Q: What chemical problem does this site pose?

A: The target, a bacterial YceI-like lipid/polyisoprenoid-binding protein, offers a patch of loops, strand and helix where greasy side chains lie among acidic and basic ones. A binder has to cover the former while accommodating the charges. All structures and binding effects here are calculated, not measured.

Q: These are the starting sequences.

Target: MMRLVVFCILGILETSTLWAKTFELDGSHTTVGFRVKHLVISTVYGRFDTFKGTFEVDDKTGALTAIHATVEAKSINTNEPDRDKHLRSADFFDVATKGHETLEFIADAFKIEKGKSGKAPGKLTIRGVTRPVEVEIDYGGTVKDAYGNEKAAFEAKLTINRRDYDLKWNKVIEAGGVAVGEDVKIEVAAEGNVKEEEAVEVSATPAKKSVKSKK

Minibinder: GFDLKEAVEKLIEKLRGNEDEVFKEYMWAFSDLKRNNGGDPEKLDDAYFELLKHFLKYLEKSKKKDSEDYKEVREIVKDIVERAEEERRRRGQ

Co-folded model of the target and the binder:
């Protein structure tokens, strides 16, 4: 009869920092853009100028495994200042209300091999409303620049219905046959630089783990 | 001759001076067309013409159609559309 000796996995404390590299979005080489149809034959192209975020790449495989991005709603730019002011107002993003200052995307339940395309289920929050979404990602992989600095890039695409986030520009837009499309095409071209993890995780809180988000 | 681009730019300034919410939408749409098609004069001309016709239909059917602002803008847009149609006929377009 074998007794099960429960040892001692206790001596196998690993730092998870060696399993994934964290990349930080490069604001100079990242575009967070969108487009929506306007008045049948017109298209509004816009972007958000202020954002930050990270993404994780598996050390062994080079696969993209997590993204966390935060976008300042007030940085919306459609090249029409009066329209942008209106989009910040209570009629739309309502950026002055606590909890409406940012858009947020979190995905950590996926794996896309370098040089491949795939789908990343995640959660998108706009105007305080969180919805599950599925983002199409084209992941380019990692490269080193001429100075040895590691960089990574991906493109992300998503179509949302703005009504799902209570983004109702309704009575003005629909008056007399004036129509703004409900489908908003989001297009992100992301580039990031490797970020070294600090030794702080070693001292007291080993639980700075990868967050596995369901939804 | 008649210059559709110049006529639309004058219309934009007229719309800018009015607080009507729909006039603002059309003003922005004309500006977006210029931004999106400014490198191709023929494409821009065609897009302006189509949006002007769309705007004229709205101005004729709006429940505000009898207001002074709407009457004035409708006459301007109608004149632009009629002149543009005549110019296209001369060119065989």
């Amino acid at each position: 009869m074998m007794r099960l000796v429960v040892f001692c996995i206790l001596g196998i404390l690993e730092t998870s920092t060696l399993w994934a590299k964290t990349f930080e979005l490069d604001g100079s080489h990242t575009t967070v853009g969108f487009r929506v149809k306007h008045l049948v034959i017109s298209t509004v192209y816009g972007r958000f100028d202020t954002f930050k975020g990270t993404f994780e790449v598996d050390d062994k495989t080079g696969a993209l495994t997590a993204i966390h991005a935060t976008v300042e709603a007030k940085s919306i730019n459609t090249n029409e200042p009066d329209r942008d002011k209106h989009l910040r107002s209570a009629d739309f993003f309502d950026v002055a209300t606590k909890g409406h200052e940012t858009l947020e995307f979190i995905a950590d339940a996926f794996k896309i091999e370098k040089g491949k395309s795939g789908k990343a289920p995640g959660k998108l929050t706009i105007r305080g409303v969180t919805r599950p979404v599925e983002v199409e990602i084209d992941y380019g992989g990692t490269v080193k620049d001429a100075y040895g600095n590691e960089k990574a890039a991906f493109e992300a695409k998503l179509t949302i219905n703005r009504r799902d986030y209570d983004l109702k520009w309704n009575k003005v837009i629909e008056a007399g046959g004036v129509a703004v499309g409900e489908d908003v095409k989001i297009e992100v071209a992301a580039e990031g630089n490797v970020k070294e993890e600090e030794a702080v995780e070693v001292s007291a809180t080993p639980a700075k783990k990868s967050v596995k988000s369901k939804k | 001759g008649f210059d559709l681009k110049e006529a639309v730019e004058k219309l934009i300034e007229k719309l800018r001076g009015n607080e009507d919410e729909v006039f603002k939408e059309y003003m922005w749409a004309f500006s977006d067309l210029k931004r999106n098609n400014g490198g191709d004069p023929e494409k821009l001309d065609d897009a302006y013409f189509e949006l002007l016709k769309h705007f004229l239909k709205y101005l004729e059917k709006s429940k505000k159609k009898d207001s002074e602002d709407y009457k004035e803008v409708r006459e301007i847009v109608k004149d632009i559309v009629e002149r543009a149609e005549e110019e296209r006929r001369r060119r065989g377009q």

How do they meet?

A: Mainly through binder helix 2, which runs across the target's His38, Leu39, Ser42 and Tyr45 and the stretch from Asn79 to Arg83. Helix 3 makes lighter contact. Every edit is to the binder, and each mutant is compared with the baseline, the best design so far.

Q: What does Glu50→Met do in helix 3?

A: Computed binding stays about level. Glu50 only grazes the target's Ile41, whereas methionine rests against it. The hydrophobic pairing brings no clear gain, so the baseline stands.

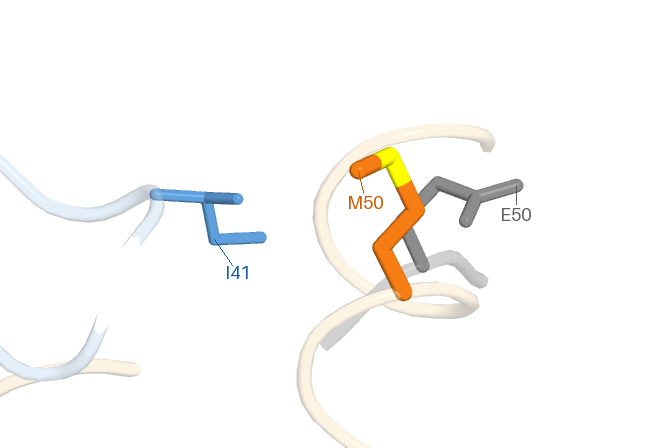
Glu50→Met beside target Ile41, with the old side chain gray, the new one orange and target residues blue. Throughout, dashed lines are the polar contacts of just the one model drawn; a bond that most other predictions lack is treated as absent in the text.

Q: And Asp32→Asn, in helix 2?

A: The calculation strongly disfavors it. Asp32 forms a salt bridge with the target's Arg83, and with asparagine there is no reliable predicted complex. The amide is similar in size but neutral, which suggests that the charge matters.

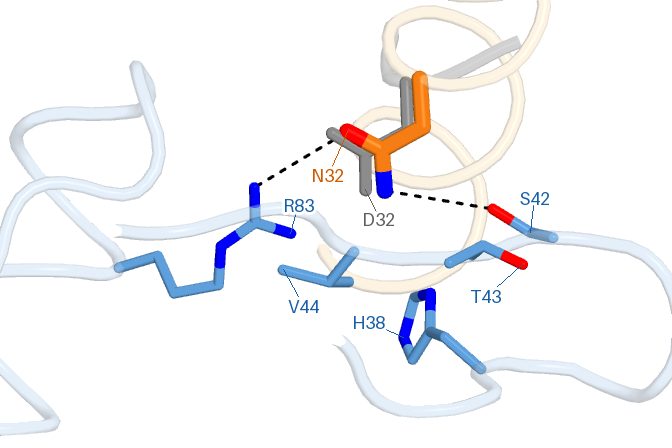
Asp32→Asn with target His38, Ser42, Thr43, Val44 and Arg83.

Q: How about Tyr26→Phe in helix 2, with Leu51→Lys and Tyr58→Glu in helix 3?

A: Computed binding drops steeply. In the baseline, Tyr26 lies against the target's Leu39, Leu51 brushes Leu39 and Ile41, and Tyr58 skims Ala175. The mutant cannot be placed with confidence. New charges beside nonpolar surface may be costly, but the three edits cannot be separated.

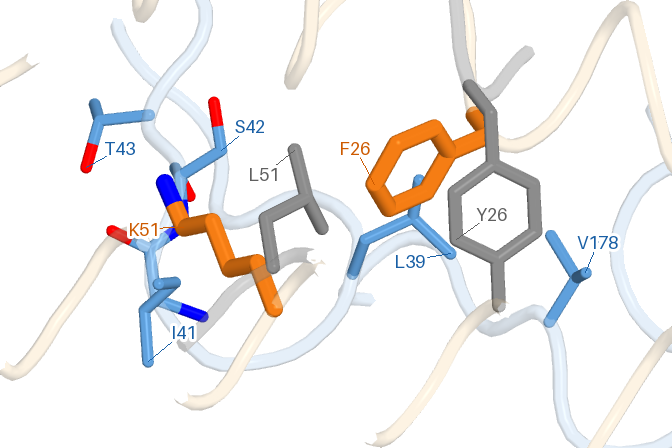
Tyr26→Phe and Leu51→Lys, overlaid on the earlier pose, near target Leu39 and Ile41.

Q: What about Leu51→Glu alone?

A: The calculation is essentially indifferent, and Leu51 stays. Glutamate settles against the target's Ile41, perhaps through its methylene groups, replacing leucine's faint contacts with Leu39 and Ile41. This position can evidently tolerate a charge.

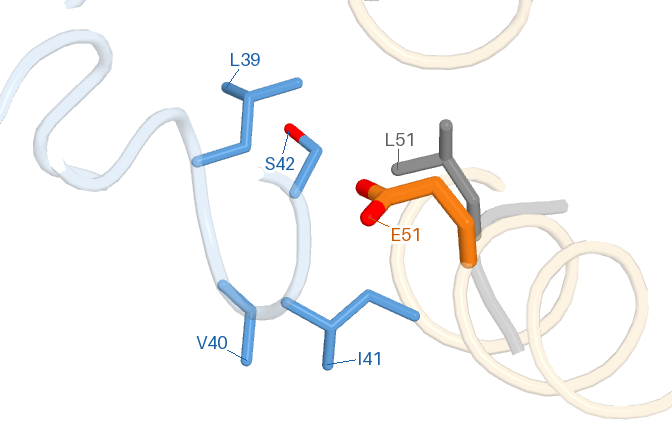
Leu51→Glu beside target Leu39, Val40, Ile41 and Ser42.

Q: Suppose Ala29→Leu and Asp32→Pro in helix 2 come with Glu50→Lys?

A: That mutant is heavily disfavored, and its placement is uncertain. Ala29 lightly touches the target's His38, Leu39 and Ser42, where leucine may not fit. Proline removes the charge that pairs with target Arg83 and tends to disrupt a helix. Lysine reverses a charge near target Ile41. Any of these could contribute.

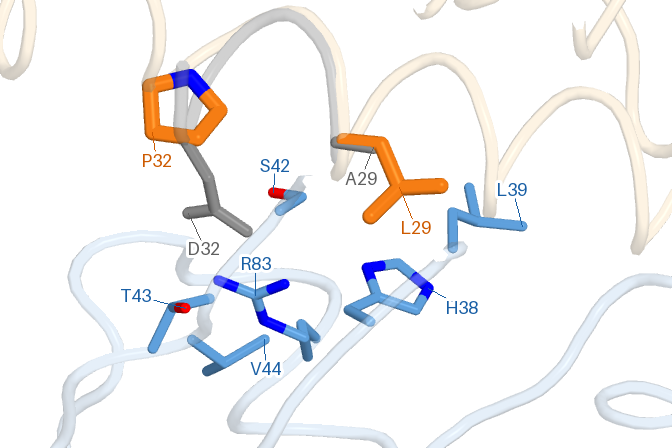
Ala29→Leu and Asp32→Pro, overlaid on the earlier pose, with target His38, Leu39, Ser42 and Arg83.

Q: What follows from Trp28→Tyr and Asn36→Asp in helix 2, plus Ala47→Val in helix 3?

A: Computed binding goes far down, leaving no trustworthy arrangement. Trp28 spreads over the target's Glu80, Asp82 and Arg83, and tyrosine offers a smaller ring. Asn36 hydrogen-bonds to the backbone of target Thr43 and leans on Tyr45, while aspartate lacks its hydrogen-bond donor. Ala47 just reaches target Ile41. The loss belongs to the set.

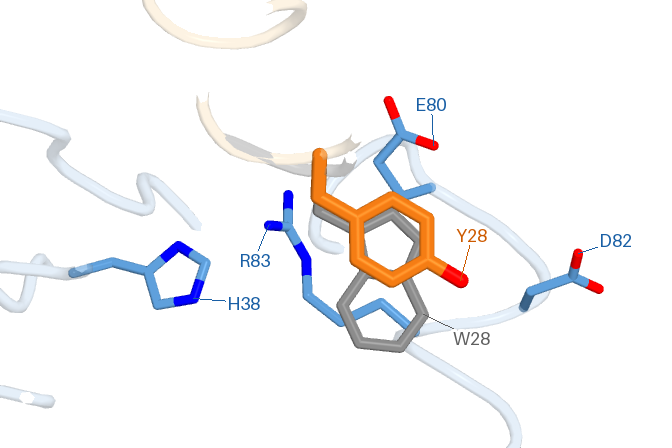
Trp28→Tyr with target His38, Glu80, Asp82 and Arg83.

Q: And Glu25→Phe, Ser31→Leu and Leu33→Tyr, all in helix 2?

A: Computed binding goes down. Phe25 nestles among the target's His38, Trp169, Ile173, Val178 and Val180 but loses glutamate's hydrogen bond to His38. Leu31 presses on target Glu80, which serine hardly reaches, and Tyr33 adds target Ile41 to leucine's contact with Ser42. The extra packing may fail to repay the lost bond, though no edit is isolated.

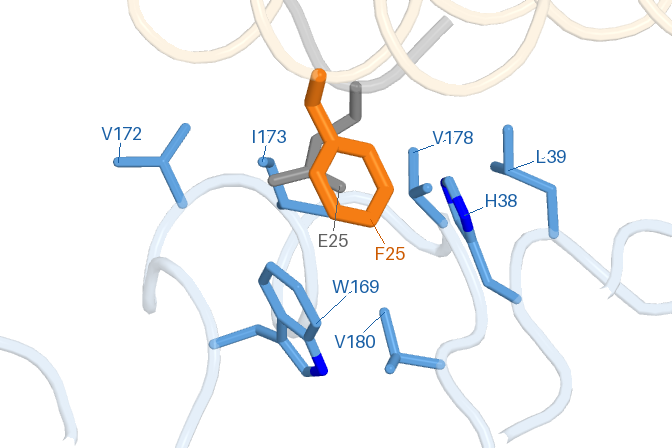
Glu25→Phe among target His38, Trp169, Ile173, Val178 and Val180.

Q: What does Ala29→Arg do by itself?

A: It is sharply disfavored, with no dependable binding geometry. Alanine's methyl group sits by the target's His38, Leu39 and Ser42, and a long, charged side chain probably has no room there.

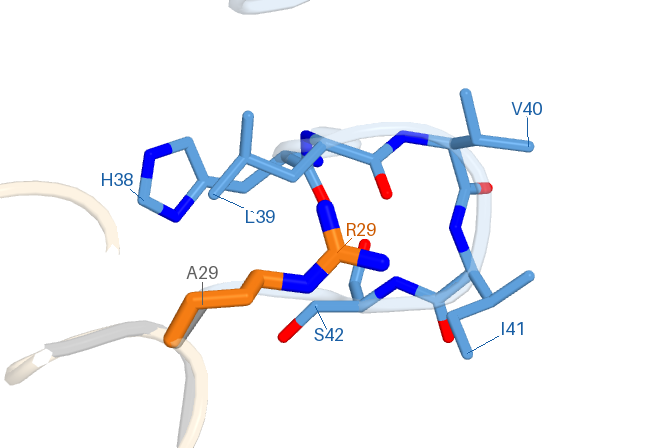
Ala29→Arg, overlaid on the earlier pose, facing target His38, Leu39 and Ser42.

Q: How does Asp32→Ser fare?

A: Down goes computed binding, by a wide margin, and the docking is again uncertain. Serine, like asparagine, can hydrogen-bond but cannot form a salt bridge with target Arg83. Together these single edits point to a need for negative charge.

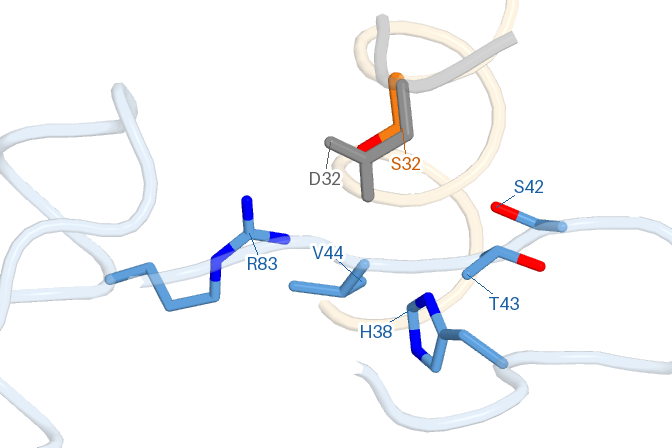
Asp32→Ser with target His38, Ser42, Thr43, Val44 and Arg83.

Q: What of Glu25→Lys, Ala29→Val and Arg35→Met along helix 2?

A: The calculation disfavors them severely and settles on no credible complex. Lysine cannot accept a hydrogen bond from target His38 as Glu25 can, and valine may crowd the space around position 29. Methionine gives up Arg35's salt bridge to target Glu80 and its hydrogen bond to the Asn79 backbone, though it also removes a like charge near Arg83. Their separate effects are unknown.

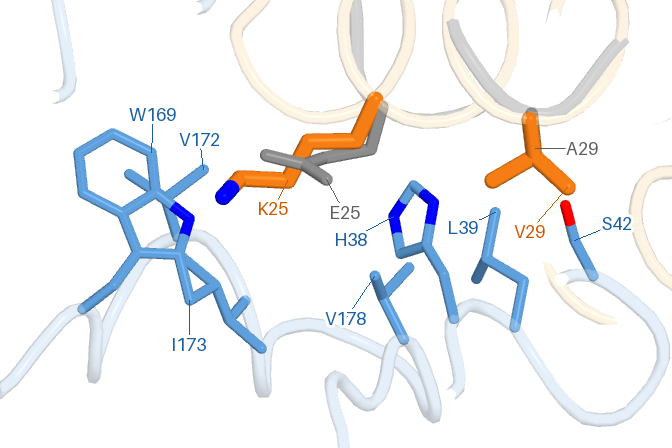
Glu25→Lys and Ala29→Val, overlaid on the earlier pose, near target His38, Leu39, Ser42 and Trp169.

Q: And Asp32→Asn combined with Glu50→Val and Tyr58→Val?

A: Computed binding plunges, and the mutant's position is unresolved. Asp32→Asn does this alone, presumably by breaking the link to target Arg83. Little can therefore be learned about the valines, which replace slight contacts with target Ile41 and Ala175.

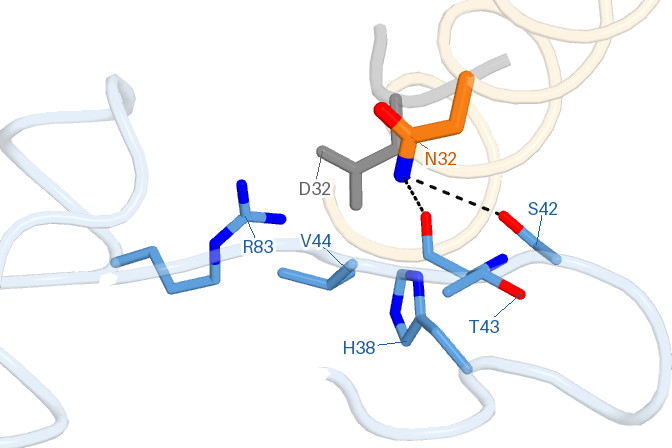
Asp32→Asn in the triple mutant, with target His38, Ser42, Thr43, Val44 and Arg83.

Q: What happens with Glu21→Pro, early in helix 2?

A: Computed binding goes up, and this mutant becomes the baseline. Glu21 has no lasting target contact, while proline brushes the target's Asn170 and Ile173. Binder Glu25 now lies against Ile173 too. Proline is often comfortable in a helix's first turn and may steady this end, since its own contacts seem too light to explain the gain.

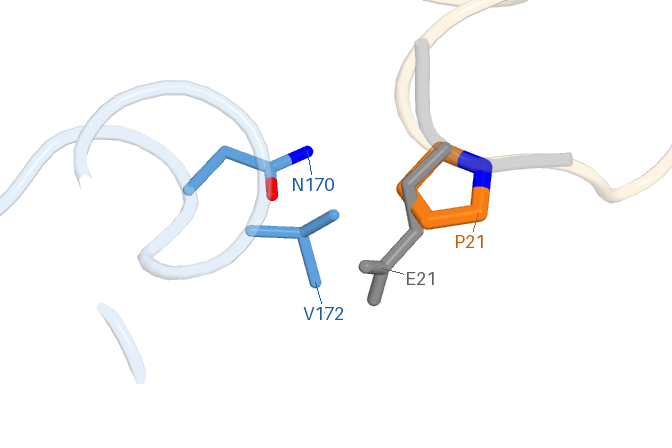
Glu21→Pro near target Asn170 and Val172.

Q: What about adding Met27→Lys in helix 2, Lys57→Glu in helix 3 and Ile80→Leu in helix 4?

A: The calculation favors this mutant, and all three edits join Pro21 in the baseline. Met27 has no stable partner on the target, but lysine forms a salt bridge with its Asp82. Binder positions 57 and 80 make no persistent contact before or after. Elsewhere, binder Trp28 gains a hydrogen bond to target Asp82, Glu25 meets target Ala179, and Tyr58 rests on target Ile173. The salt bridge is a plausible cause, but it is not tested alone.

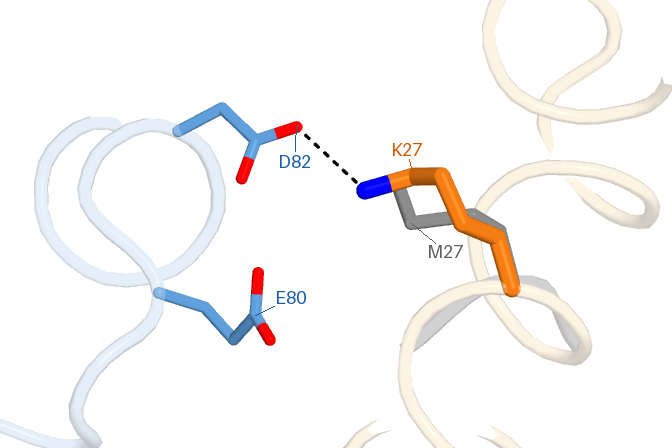
Met27→Lys beside target Glu80 and Asp82.

Q: How about Tyr26→Glu and Asp32→Ile, with Lys63→Ser in the loop after helix 3?

A: Computed binding falls a long way, with no convincing fit. Glutamate replaces the ring lying on target Leu39. Isoleucine removes a like charge near target Glu80 but also the salt bridge to Arg83, a loss consistent with the other Asp32 mutants. Lys63 hydrogen-bonds to target Glu174 through backbone, which serine could in principle retain. The contributions remain entangled.

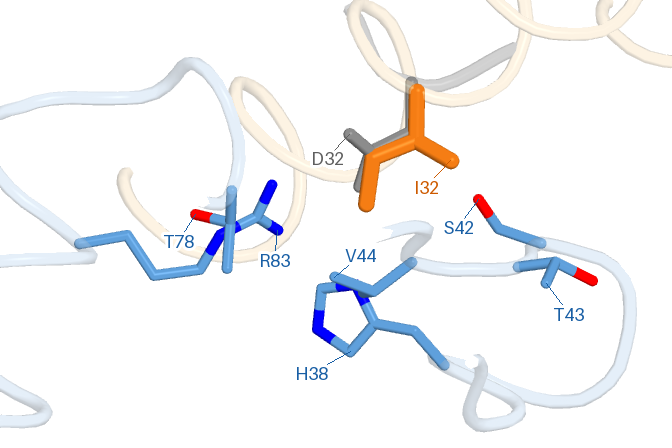
Asp32→Ile, overlaid on the earlier pose, with target Ser42, Thr43, Val44, Thr78 and Arg83.

Q: And Tyr26→Asn, with His54→Phe in helix 3 and Lys64→His in the following loop?

A: This mutant is disfavored. Asn26 still touches target Leu39, and Phe54 extends histidine's contact with target Val40 to Leu39 and Val178. Binder Ala29 also closes on Leu39. However, His64 loses lysine's contact with target Glu174, binder Glu25 leaves target Ala179, and binder Tyr58 leaves target Ile173. Those losses may outweigh the gains, though no single edit can be blamed.

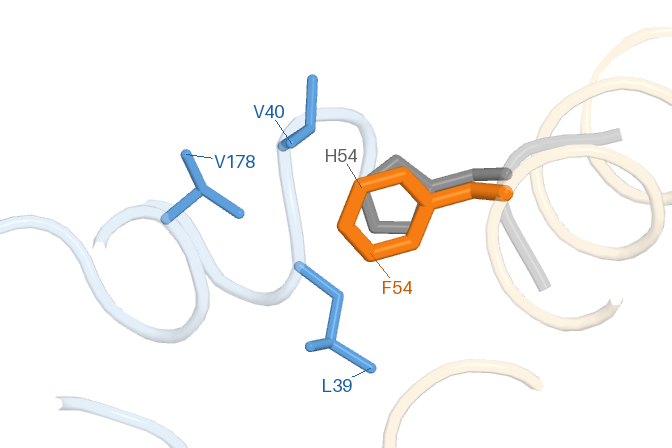
His54→Phe beside target Leu39, Val40 and Val178.

Q: Which design comes out best?

A: The one carrying Glu21→Pro, Met27→Lys, Lys57→Glu and Ile80→Leu. Its computed binding is far above that of the start, and its interface is predicted with confidence.

Final sequence: GFDLKEAVEKLIEKLRGNEDPVFKEYKWAFSDLKRNNGGDPEKLDDAYFELLKHFLEYLEKSKKKDSEDYKEVREIVKDLVERAEEERRRRGQ

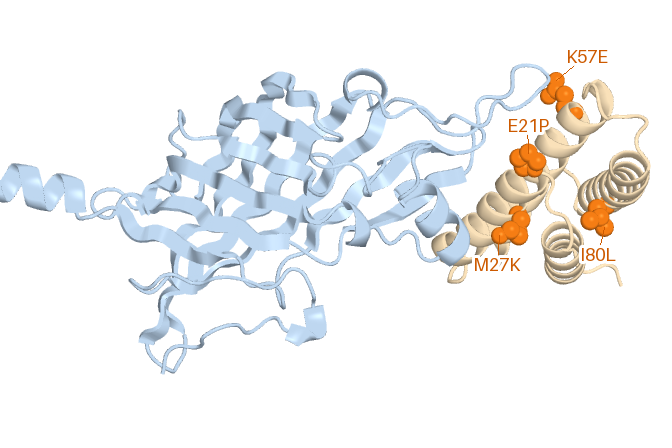
The final complex, with the target pale blue, the binder pale orange and side chains that differ from the start as orange spheres.

Q: What does this target want from a binder?

A: The predictions favor a helix 2 that matches the target's charges. The clearest evidence supports aspartate at 32, facing target Arg83, and a small residue at 29. Proline at 21 helps on its own. Lys27 opposite target Asp82 is favored as part of a group.

The best model also uses binder Glu25 to hydrogen-bond with target His38 and Trp169, Tyr26 to cover Leu39, and Trp28 to span Glu80, Asp82 and Arg83. Binder Arg35 pairs with target Glu80, and Asn36 bonds to the Thr43 backbone. These positions change only in combinations, so their individual importance is less certain. Binder Tyr58 and loop residues 62 to 64 hold the region around target Glu174, while positions 50 and 51 tolerate either greasy or acidic side chains.

The calculations argue against neutralizing Asp32, putting bulk at 29, or assuming that more hydrophobic contact is worth the loss of existing interactions.